Biochemist: The target is the [ribosomal protein bS18]-alanine N-acetyltransferase of Alcanivoracaceae, and the binder is a nanobody, numbered sequentially along its chain.

Target: MAEITDHVRLRTMTSADLERVLAVEQACQLTPWSMANFRSCLSSGYRCKVATHEGEITGFMVLSAVLDEAHLLNIAVAPAWQRRGIARWMLEQAIARAVDEDMSVMYLEVRAGNRGARKLYKQLGFEICGRRPGYYRAEEGHEDAVLMTLML

Starting nanobody: QVQLVESGGALVQPGGSLRLSCAASGFSVSDYSMRWYRQAPGKEREWVAIIFHLTGLTSYEDSVKGRFTISRDDARNTVYLQMNSLKPEDTAVYYCAKDNGGYAGDDFLSWGQGTQVTVSS

Predicted starting complex, target first:
């Protein structure tokens, strides 16, 4: 079976993508970003990418990359496209670029209860380096973030 | 509850120095990248400096490089901005900001109330 990622392309997100990007975000996240958050990221020069298949947005990621630190701010894959390696593939592209740019570290926050995402990050070489108590809003109160780093 | 309180702003002559402080509560300054911004009269708020929480490395806006230094005292939970060789163009309200990362409700940054720096010739 051909890898789906052979048919997925990564390109720069634009303002025209934002309605579709927000729909993906809202379908994936317990506490989704707002449209204002996405607009701010585009105007602030963050690395905003969409993954597409035959013109359809299948996922997106947003990174901040300043000096020697890369920060994965958000990543999501549309439910219909999940578990096909698209998130891993997007992250591998971002990691390869960060290595190419001689960055020292890539880091992220993830909900403590998000075992699937944490497993993916561990498989990519991220290690737990800290915890941010109550960082995320949850359905009942708050949830801790696990802070993970990938040394580059 | 996150709180950032700036202090140390003053009137100073060109060529002078000031040290601004940002006292933080409700979080540890070692857990988040911390930033300084400034807003001159009639202008938009602009970034001045950052200290990265993981590496401790610092970065500066071009016009302040070599004159300003951001630093952090984890034991006092305080961030500083040492400003040397001040120019009239540095006149502004200076704001400390906590970089909240990819989650923070609608806000990527948490702000203090600011401290006024005036450089008069």

What is the site like?

Structural biologist: The target's strands present Val66, Glu69, Tyr107, Arg132 and Leu147. Its loops add Trp33, Leu67, Asp68 and Tyr135, with Asn37 and Cys41 on a helical stretch. All structures and binding outcomes here come from computation, not experiment.

Biochemist: The first trial changes the binder's Thr55 to Ile, Asn100 to Phe and Gly102 to Gln. What happens?

Structural biologist: Thr55 hydrogen-bonds to target Glu69, while the backbones of Asn100 and Gly102 bond to target Tyr135 and Trp33. The variant is a much poorer predicted binder. It has no reliable pose, so contacts cannot say why.

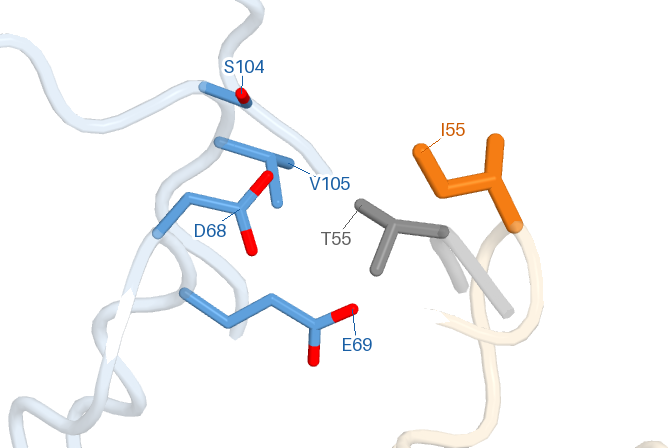
Thr55 to Ile, overlaid on the earlier pose near target Asp68 and Glu69, with the old side chain gray, the new orange and target residues blue. In every panel, a dashed line is a polar contact in that particular model; only those that persist from model to model count as bonds in the text.

Biochemist: What about Gly102 to Asn, Gly105 to Ala and Phe108 to Tyr?

Structural biologist: In CDR3, Gly102 bonds to target Trp33, Gly105 has no stable partner, and Phe108 rests against target Trp33, Asn37 and Cys41. This too is a far poorer predicted binder, with no dependable placement. Both trials enlarge Gly102, which may have little room, but neither isolates it.

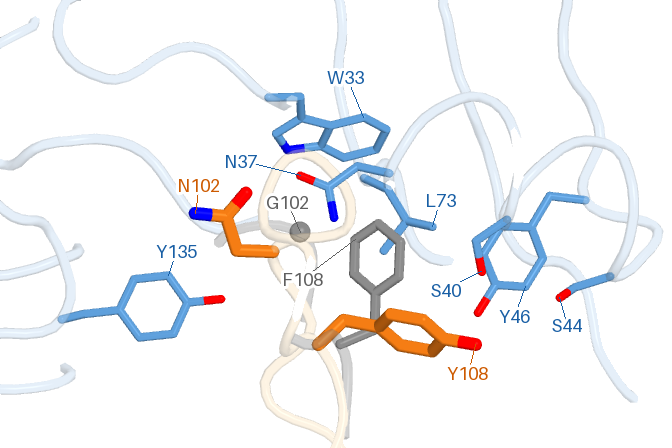
Gly102 to Asn and Phe108 to Tyr, overlaid on the earlier pose near target Trp33 and Asn37.

Biochemist: And Ser59 to Val with Gly101 to Met?

Structural biologist: Ser59 grazes target Leu67, and Gly101 lightly touches target His71, Leu73, Glu109 and Tyr135. The pair gives a much poorer predicted binder, leaving the start as the incumbent, our best so far. The pose is uncertain, so crowding by methionine is only a guess.

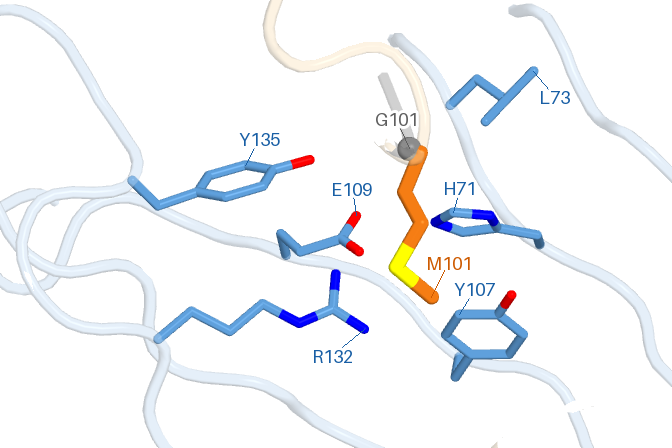
Gly101 to Met, overlaid on the earlier pose near target His71, Leu73 and Glu109.

Biochemist: How do Ser33 to Asn, Phe52 to Leu and His53 to Phe fare?

Structural biologist: Ser33 brushes target Tyr107, Phe52 covers target Val66, Leu67 and Glu69, and His53 lies against target Tyr107 while hydrogen-bonding to Arg132. The result is a better predicted binder and becomes the incumbent.

Asn33 now hydrogen-bonds to target Tyr107, and Phe53 meets that ring and target Leu147. Leu52 retains target Leu67 and Glu69, while binder Ile50 takes over Val66. Engaging the tyrosine with both a polar and an aromatic partner may outweigh the lost histidine bond, though no single replacement can take the credit.

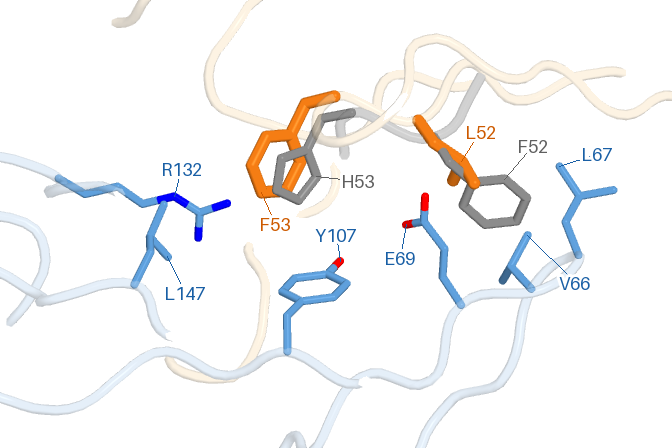
Phe52 to Leu and His53 to Phe, with target Leu67, Glu69, Tyr107 and Leu147.

Biochemist: Next is Leu57 to Val, Tyr103 to Phe and Ala104 to Tyr.

Structural biologist: Leu57 skims target Leu67 and Asp68, and Ala104 skims target Trp33 and Asn37. Tyr103 lies against target Tyr135 and Tyr136, with a backbone bond to the former. This is a poorer predicted binder than the incumbent.

Val57 contacts target Leu67, but Phe103 moves to target Trp33, Asn37 and Cys41, and Tyr104 only grazes target Tyr135. CDR3 seems to rearrange, which may explain why binder Gly102 loses its bond to target Trp33.

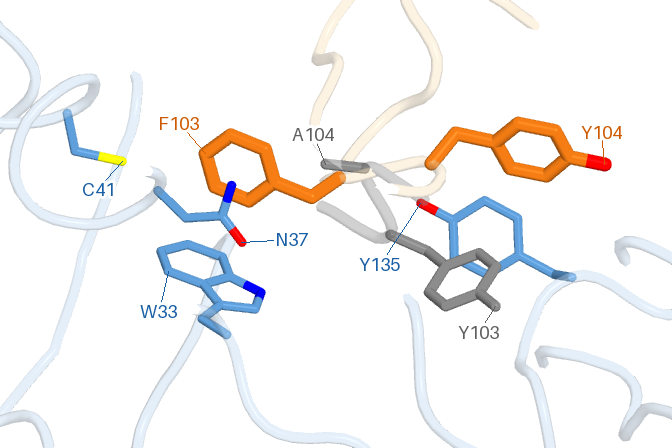
Tyr103 to Phe and Ala104 to Tyr near target Trp33 and Tyr135, with the old binder overlaid on the new pose.

Biochemist: What comes of Asp31 to Ile, Tyr32 to Ala and Ala104 to Phe?

Structural biologist: In CDR1, Asp31 bonds through its backbone to target Arg132, and Tyr32 leans on target Arg132 and Tyr135. Ala104 just reaches target Trp33 and Asn37. Together the replacements make a much poorer predicted binder.

Ile31 adds target Leu147 and Phe104 settles against target Trp33 and Asn37, but Ala32 scarcely reaches the arginine, and binder Phe108 loses target Trp33. The new hydrophobic contacts probably cannot repay the lost aromatic ones.

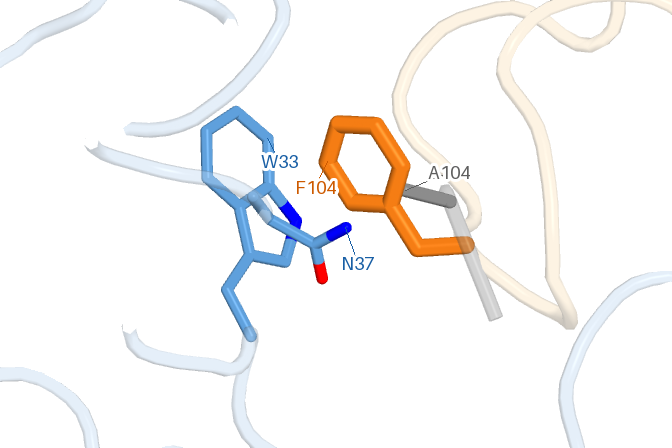
Ala104 to Phe, with target Trp33 and Asn37.

Biochemist: And Asp31 to Gln alone?

Structural biologist: Asp31 offers only that backbone bond to target Arg132. With glutamine, the design is a better predicted binder and the new incumbent. Gln31 keeps the bond and adds another to the backbone of target Arg131, probably because its amide reaches farther and can donate as well as accept hydrogen bonds.

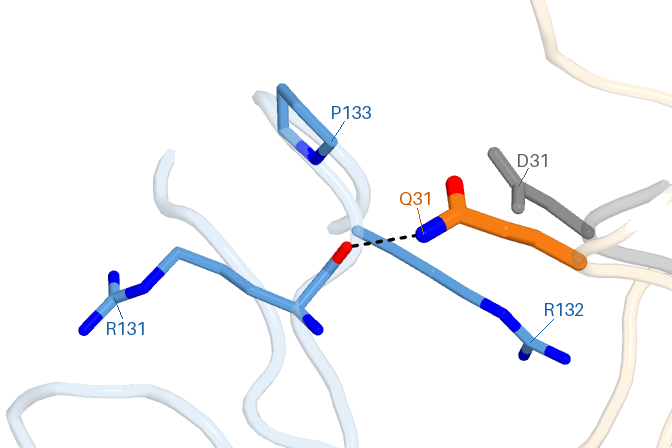
Asp31 to Gln, with target Arg131, Arg132 and Pro133.

Biochemist: What does Phe53 to Gly do?

Structural biologist: Phe53 sits against target Tyr107 and Leu147. Removing its side chain leaves a far poorer predicted binder. Gly53 makes no lasting contact, suggesting that covering this hydrophobic patch matters greatly.

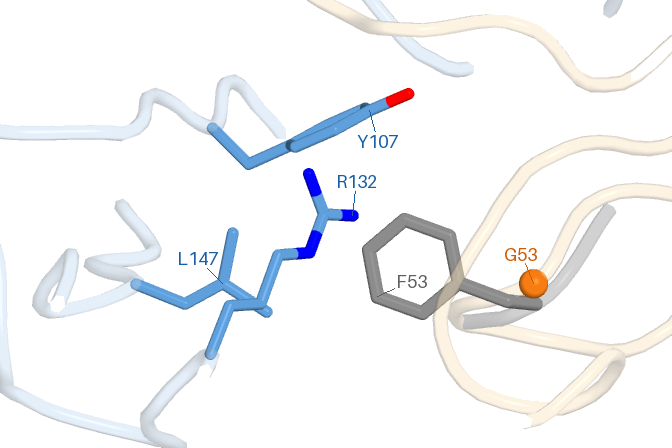
Phe53 to Gly, with target Tyr107, Arg132 and Leu147.

Biochemist: Suppose we take Gln31 to Trp and Tyr32 to Trp.

Structural biologist: Gln31 bonds to target Arg131 and Arg132, and Tyr32 contacts target Arg132 and Tyr135. That variant is a poorer predicted binder. Trp32 keeps the same partners, while Trp31 gains target Gly130 and Leu147 but gives up the Arg131 bond. Binder Gly102 also loses a bond to target Glu109. Bulk seems an inadequate substitute for these hydrogen bonds.

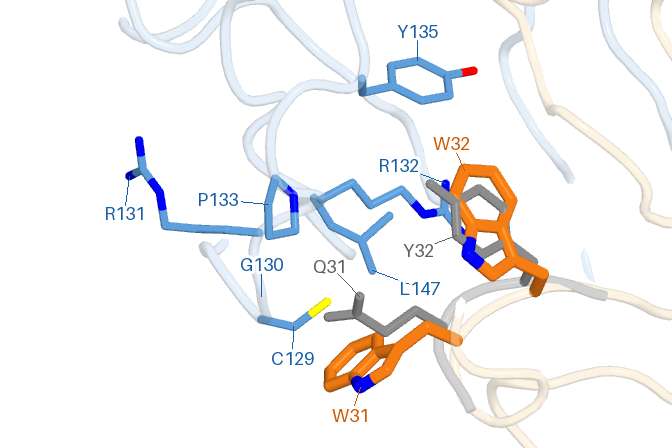
Gln31 to Trp and Tyr32 to Trp, with target Gly130, Arg131, Arg132 and Tyr135.

Biochemist: How about Leu57 to Lys with Ser59 to Gly?

Structural biologist: In the incumbent, Leu57 hardly reaches target Leu67 and Asp68, while Ser59 rests on that leucine. This is a better predicted binder, and both replacements carry forward. Lys57 forms a salt bridge with target Asp68, and Gly59 only brushes target Leu67. Pairing opposite charges is the likely gain, although the two changes are never separated.

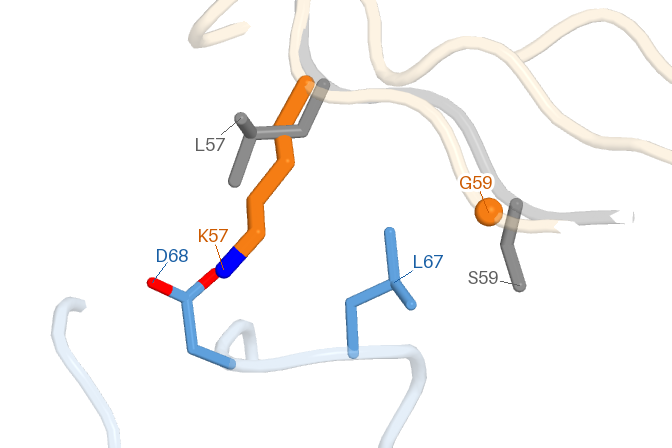
Leu57 to Lys and Ser59 to Gly, with target Leu67 and Asp68.

Biochemist: Then Thr55 to Lys?

Structural biologist: Thr55 hydrogen-bonds to target Glu69. The variant is a comparable predicted binder, so the incumbent stays. Lys55 grazes target Glu69, Ser104 and Met151 without a salt bridge, while binder Leu54 gains target Val105. The threonine's bond appears dispensable, or its loss is offset.

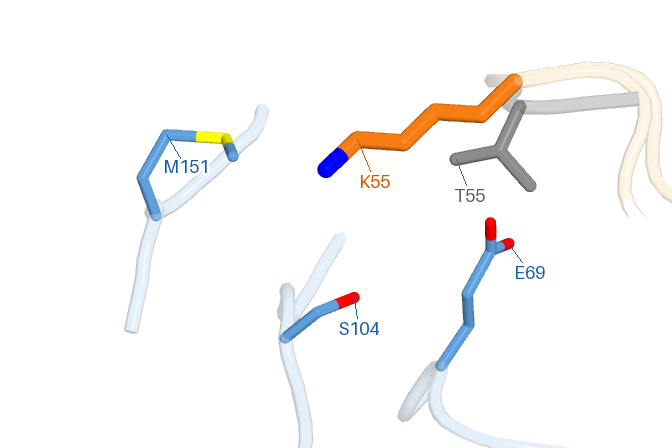
Thr55 to Lys, with target Glu69, Ser104 and Met151.

Biochemist: And Thr58 to Ile?

Structural biologist: Thr58 has only a glancing contact with target Leu67. Predicted binding is essentially unchanged, and threonine stays. Binder Leu54 again gains target Val105, but Ile58 remains peripheral, probably too far out for its hydrophobicity to count.

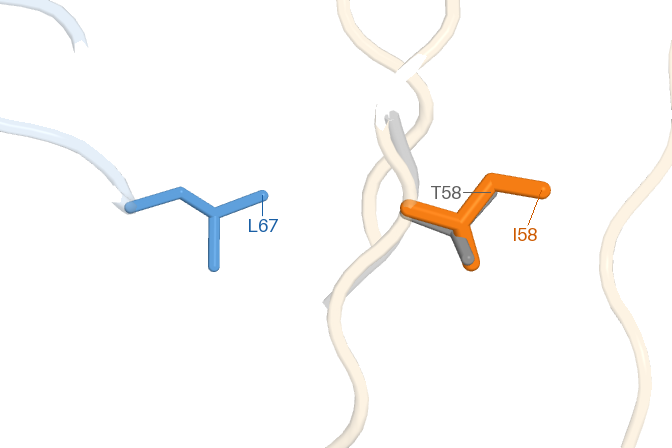
Thr58 to Ile, with target Leu67.

Biochemist: What follows from Phe53 to Met, Leu54 to Asp and Gly59 to Asp?

Structural biologist: Phe53 covers target Tyr107 and Leu147, Leu54 fits against target Glu69, Tyr107 and Thr149, and Gly59 skims target Leu67. The trial yields a much poorer predicted binder.

Met53 keeps both partners and Asp59 rests on target Leu67, but Asp54 has no steady contact. Trading leucine for a carboxylate near target Glu69 plausibly costs packing and adds repulsion, though the other replacements may contribute.

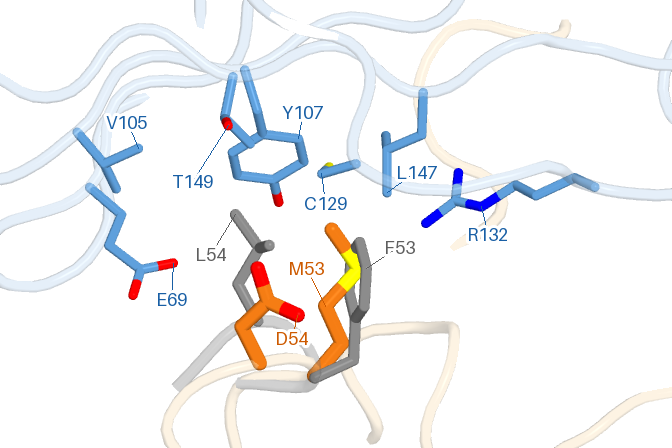
Phe53 to Met and Leu54 to Asp, with target Glu69, Tyr107, Leu147 and Thr149.

Biochemist: Now Leu52 to Phe with Gly101 to Phe?

Structural biologist: Leu52 contacts target Leu67 and Glu69, and Gly101 lies close to target His71, Leu73, Glu109 and Tyr135. Here we get a far poorer predicted binder.

Phe52 adds target Val66, and Phe101 presses on target His71 and Leu73. However, binder Gln31, Ile50 and Leu54 lose target Arg131, Val66 and Glu69, respectively. The added bulk may push the nanobody out of its seat.

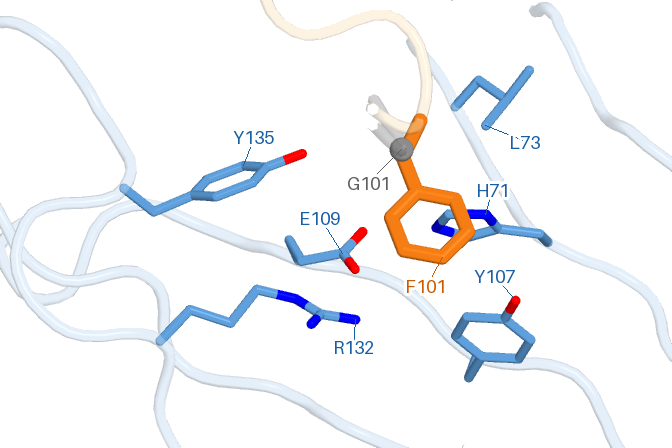
Gly101 to Phe, with target His71, Leu73, Glu109 and Tyr135.

Biochemist: What of Leu52 to Phe, Thr55 to Phe and Gly102 to Ala?

Structural biologist: Leu52 meets target Leu67 and Glu69, Thr55 bonds to that glutamate, and the Gly102 backbone bonds to target Trp33, Glu109 and Tyr135. The combination is a poorer predicted binder.

Ala102 keeps those bonds and adds target Leu73, Phe52 adds target Val66, and Phe55 trades its hydrogen bond for contact with target Met151. These contacts do not clearly explain the decline.

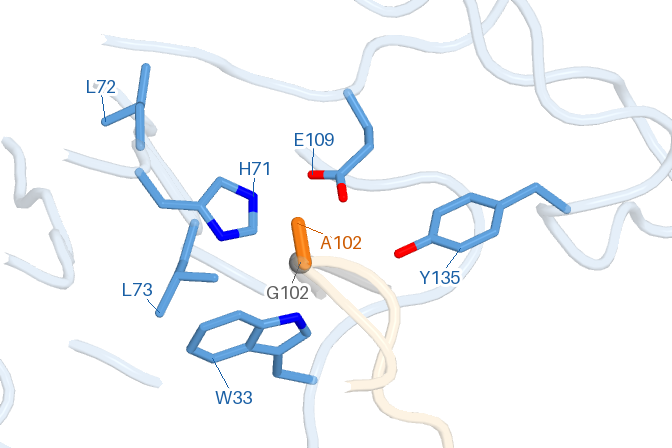
Gly102 to Ala, with target Trp33, Leu73, Glu109 and Tyr135.

Biochemist: How does Phe53 to Ile compare?

Structural biologist: The ring spans target Tyr107 and Leu147. Isoleucine makes a poorer predicted binder, though the drop is smaller than with glycine. Ile53 merely grazes target Arg132, and binder Gln31 loses its bond to target Arg131. Hydrophobicity alone seems insufficient, as a short, branched side chain misses the patch.

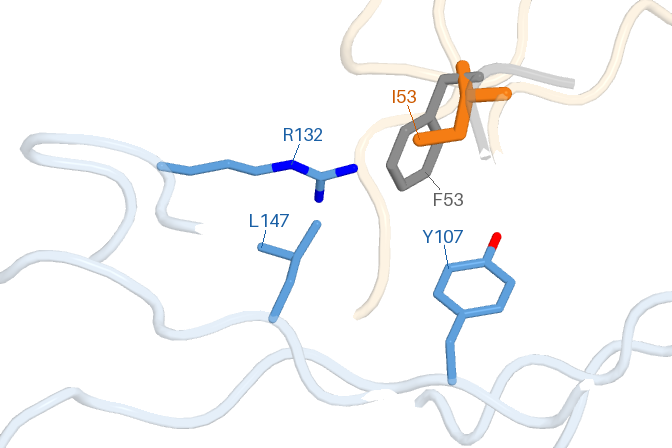
Phe53 to Ile, with target Tyr107, Arg132 and Leu147.

Biochemist: And Leu52 to Glu, Thr58 to Trp and Gly101 to Met?

Structural biologist: Leu52 lies on target Leu67 and Glu69, Thr58 brushes that leucine, and Gly101 skirts target His71, Leu73, Glu109 and Tyr135. This design is a much poorer predicted binder.

Glu52 puts negative charge beside target Asp68 and Glu69, while Trp58 stays marginal. Met101 contacts target His71 and Tyr107, and binder Asn33 loses its bond to that tyrosine. Repulsion and crowding are both plausible.

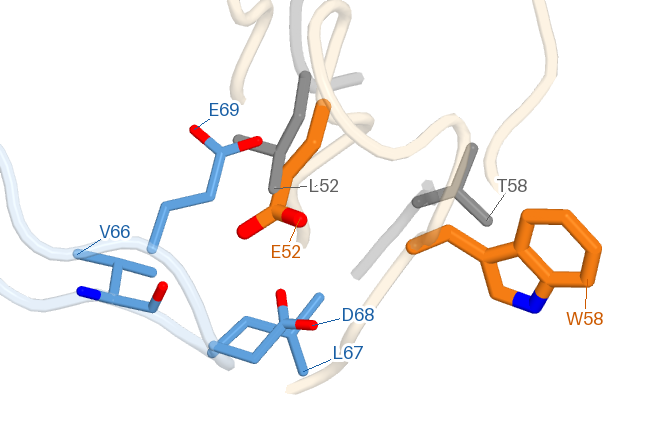
Leu52 to Glu and Thr58 to Trp, with target Leu67, Asp68 and Glu69.

Biochemist: What about Leu52 to Phe, Leu54 to Trp and Thr55 to Ile?

Structural biologist: All three contact target Glu69, with Leu52 also on target Leu67 and Leu54 on target Tyr107 and Thr149. The outcome is a far poorer predicted binder. Phe52 retains only target Glu69, Trp54 only target Thr149, and Ile55 nothing steady. The larger rings probably keep CDR2 from fitting closely.

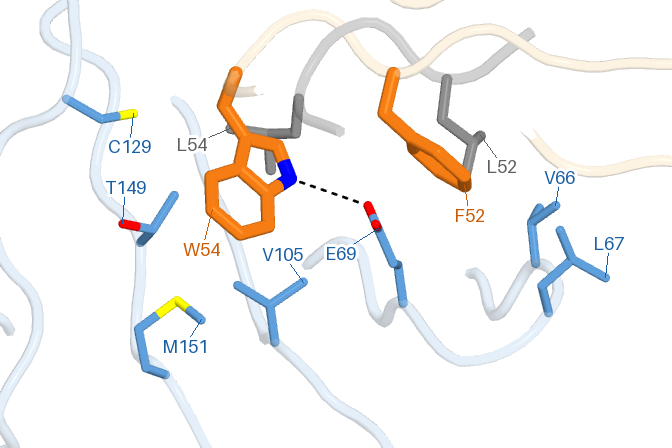
Leu54 to Trp and Leu52 to Phe, with target Leu67, Glu69 and Thr149.

Biochemist: Which design is best overall?

Structural biologist: The incumbent, a far better predicted binder than the start. It carries Asp31 to Gln, Ser33 to Asn, Phe52 to Leu, His53 to Phe, Leu57 to Lys and Ser59 to Gly, and its interface is modelled with confidence.

Final nanobody: QVQLVESGGALVQPGGSLRLSCAASGFSVSQYNMRWYRQAPGKEREWVAIILFLTGKTGYEDSVKGRFTISRDDARNTVYLQMNSLKPEDTAVYYCAKDNGGYAGDDFLSWGQGTQVTVSS

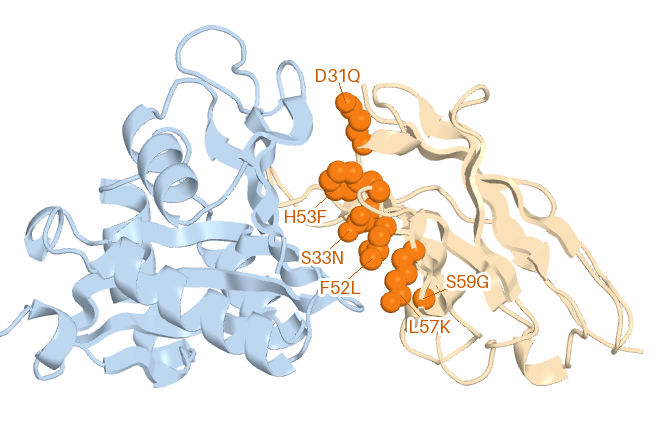
The whole final complex, with the target pale blue, the binder pale orange and side chains that differ from the start as orange spheres.

Biochemist: So what does this target want from a binder?

Structural biologist: The predictions favor phenylalanine at binder position 53, covering target Tyr107 and Leu147, and glutamine at 31, reaching the backbone of target Arg131. Single replacements support both.

Grouped replacements suggest Tyr32 against target Arg132 and Tyr135, Asn33 bonding to target Tyr107, leucines at 52 and 54, and Lys57 opposite target Asp68. In CDR3, they favor glycines at 101 and 102, where the backbone approaches the target, with aromatic Tyr103 on target Tyr135 and Phe108 on target Trp33.

Binder positions 55 and 58 tolerate the single replacements tried. The predictions argue against shortening the side chains at 32 or 53, placing acids at 52 or 54 near target Glu69, and adding bulk at 54, 101 or 102.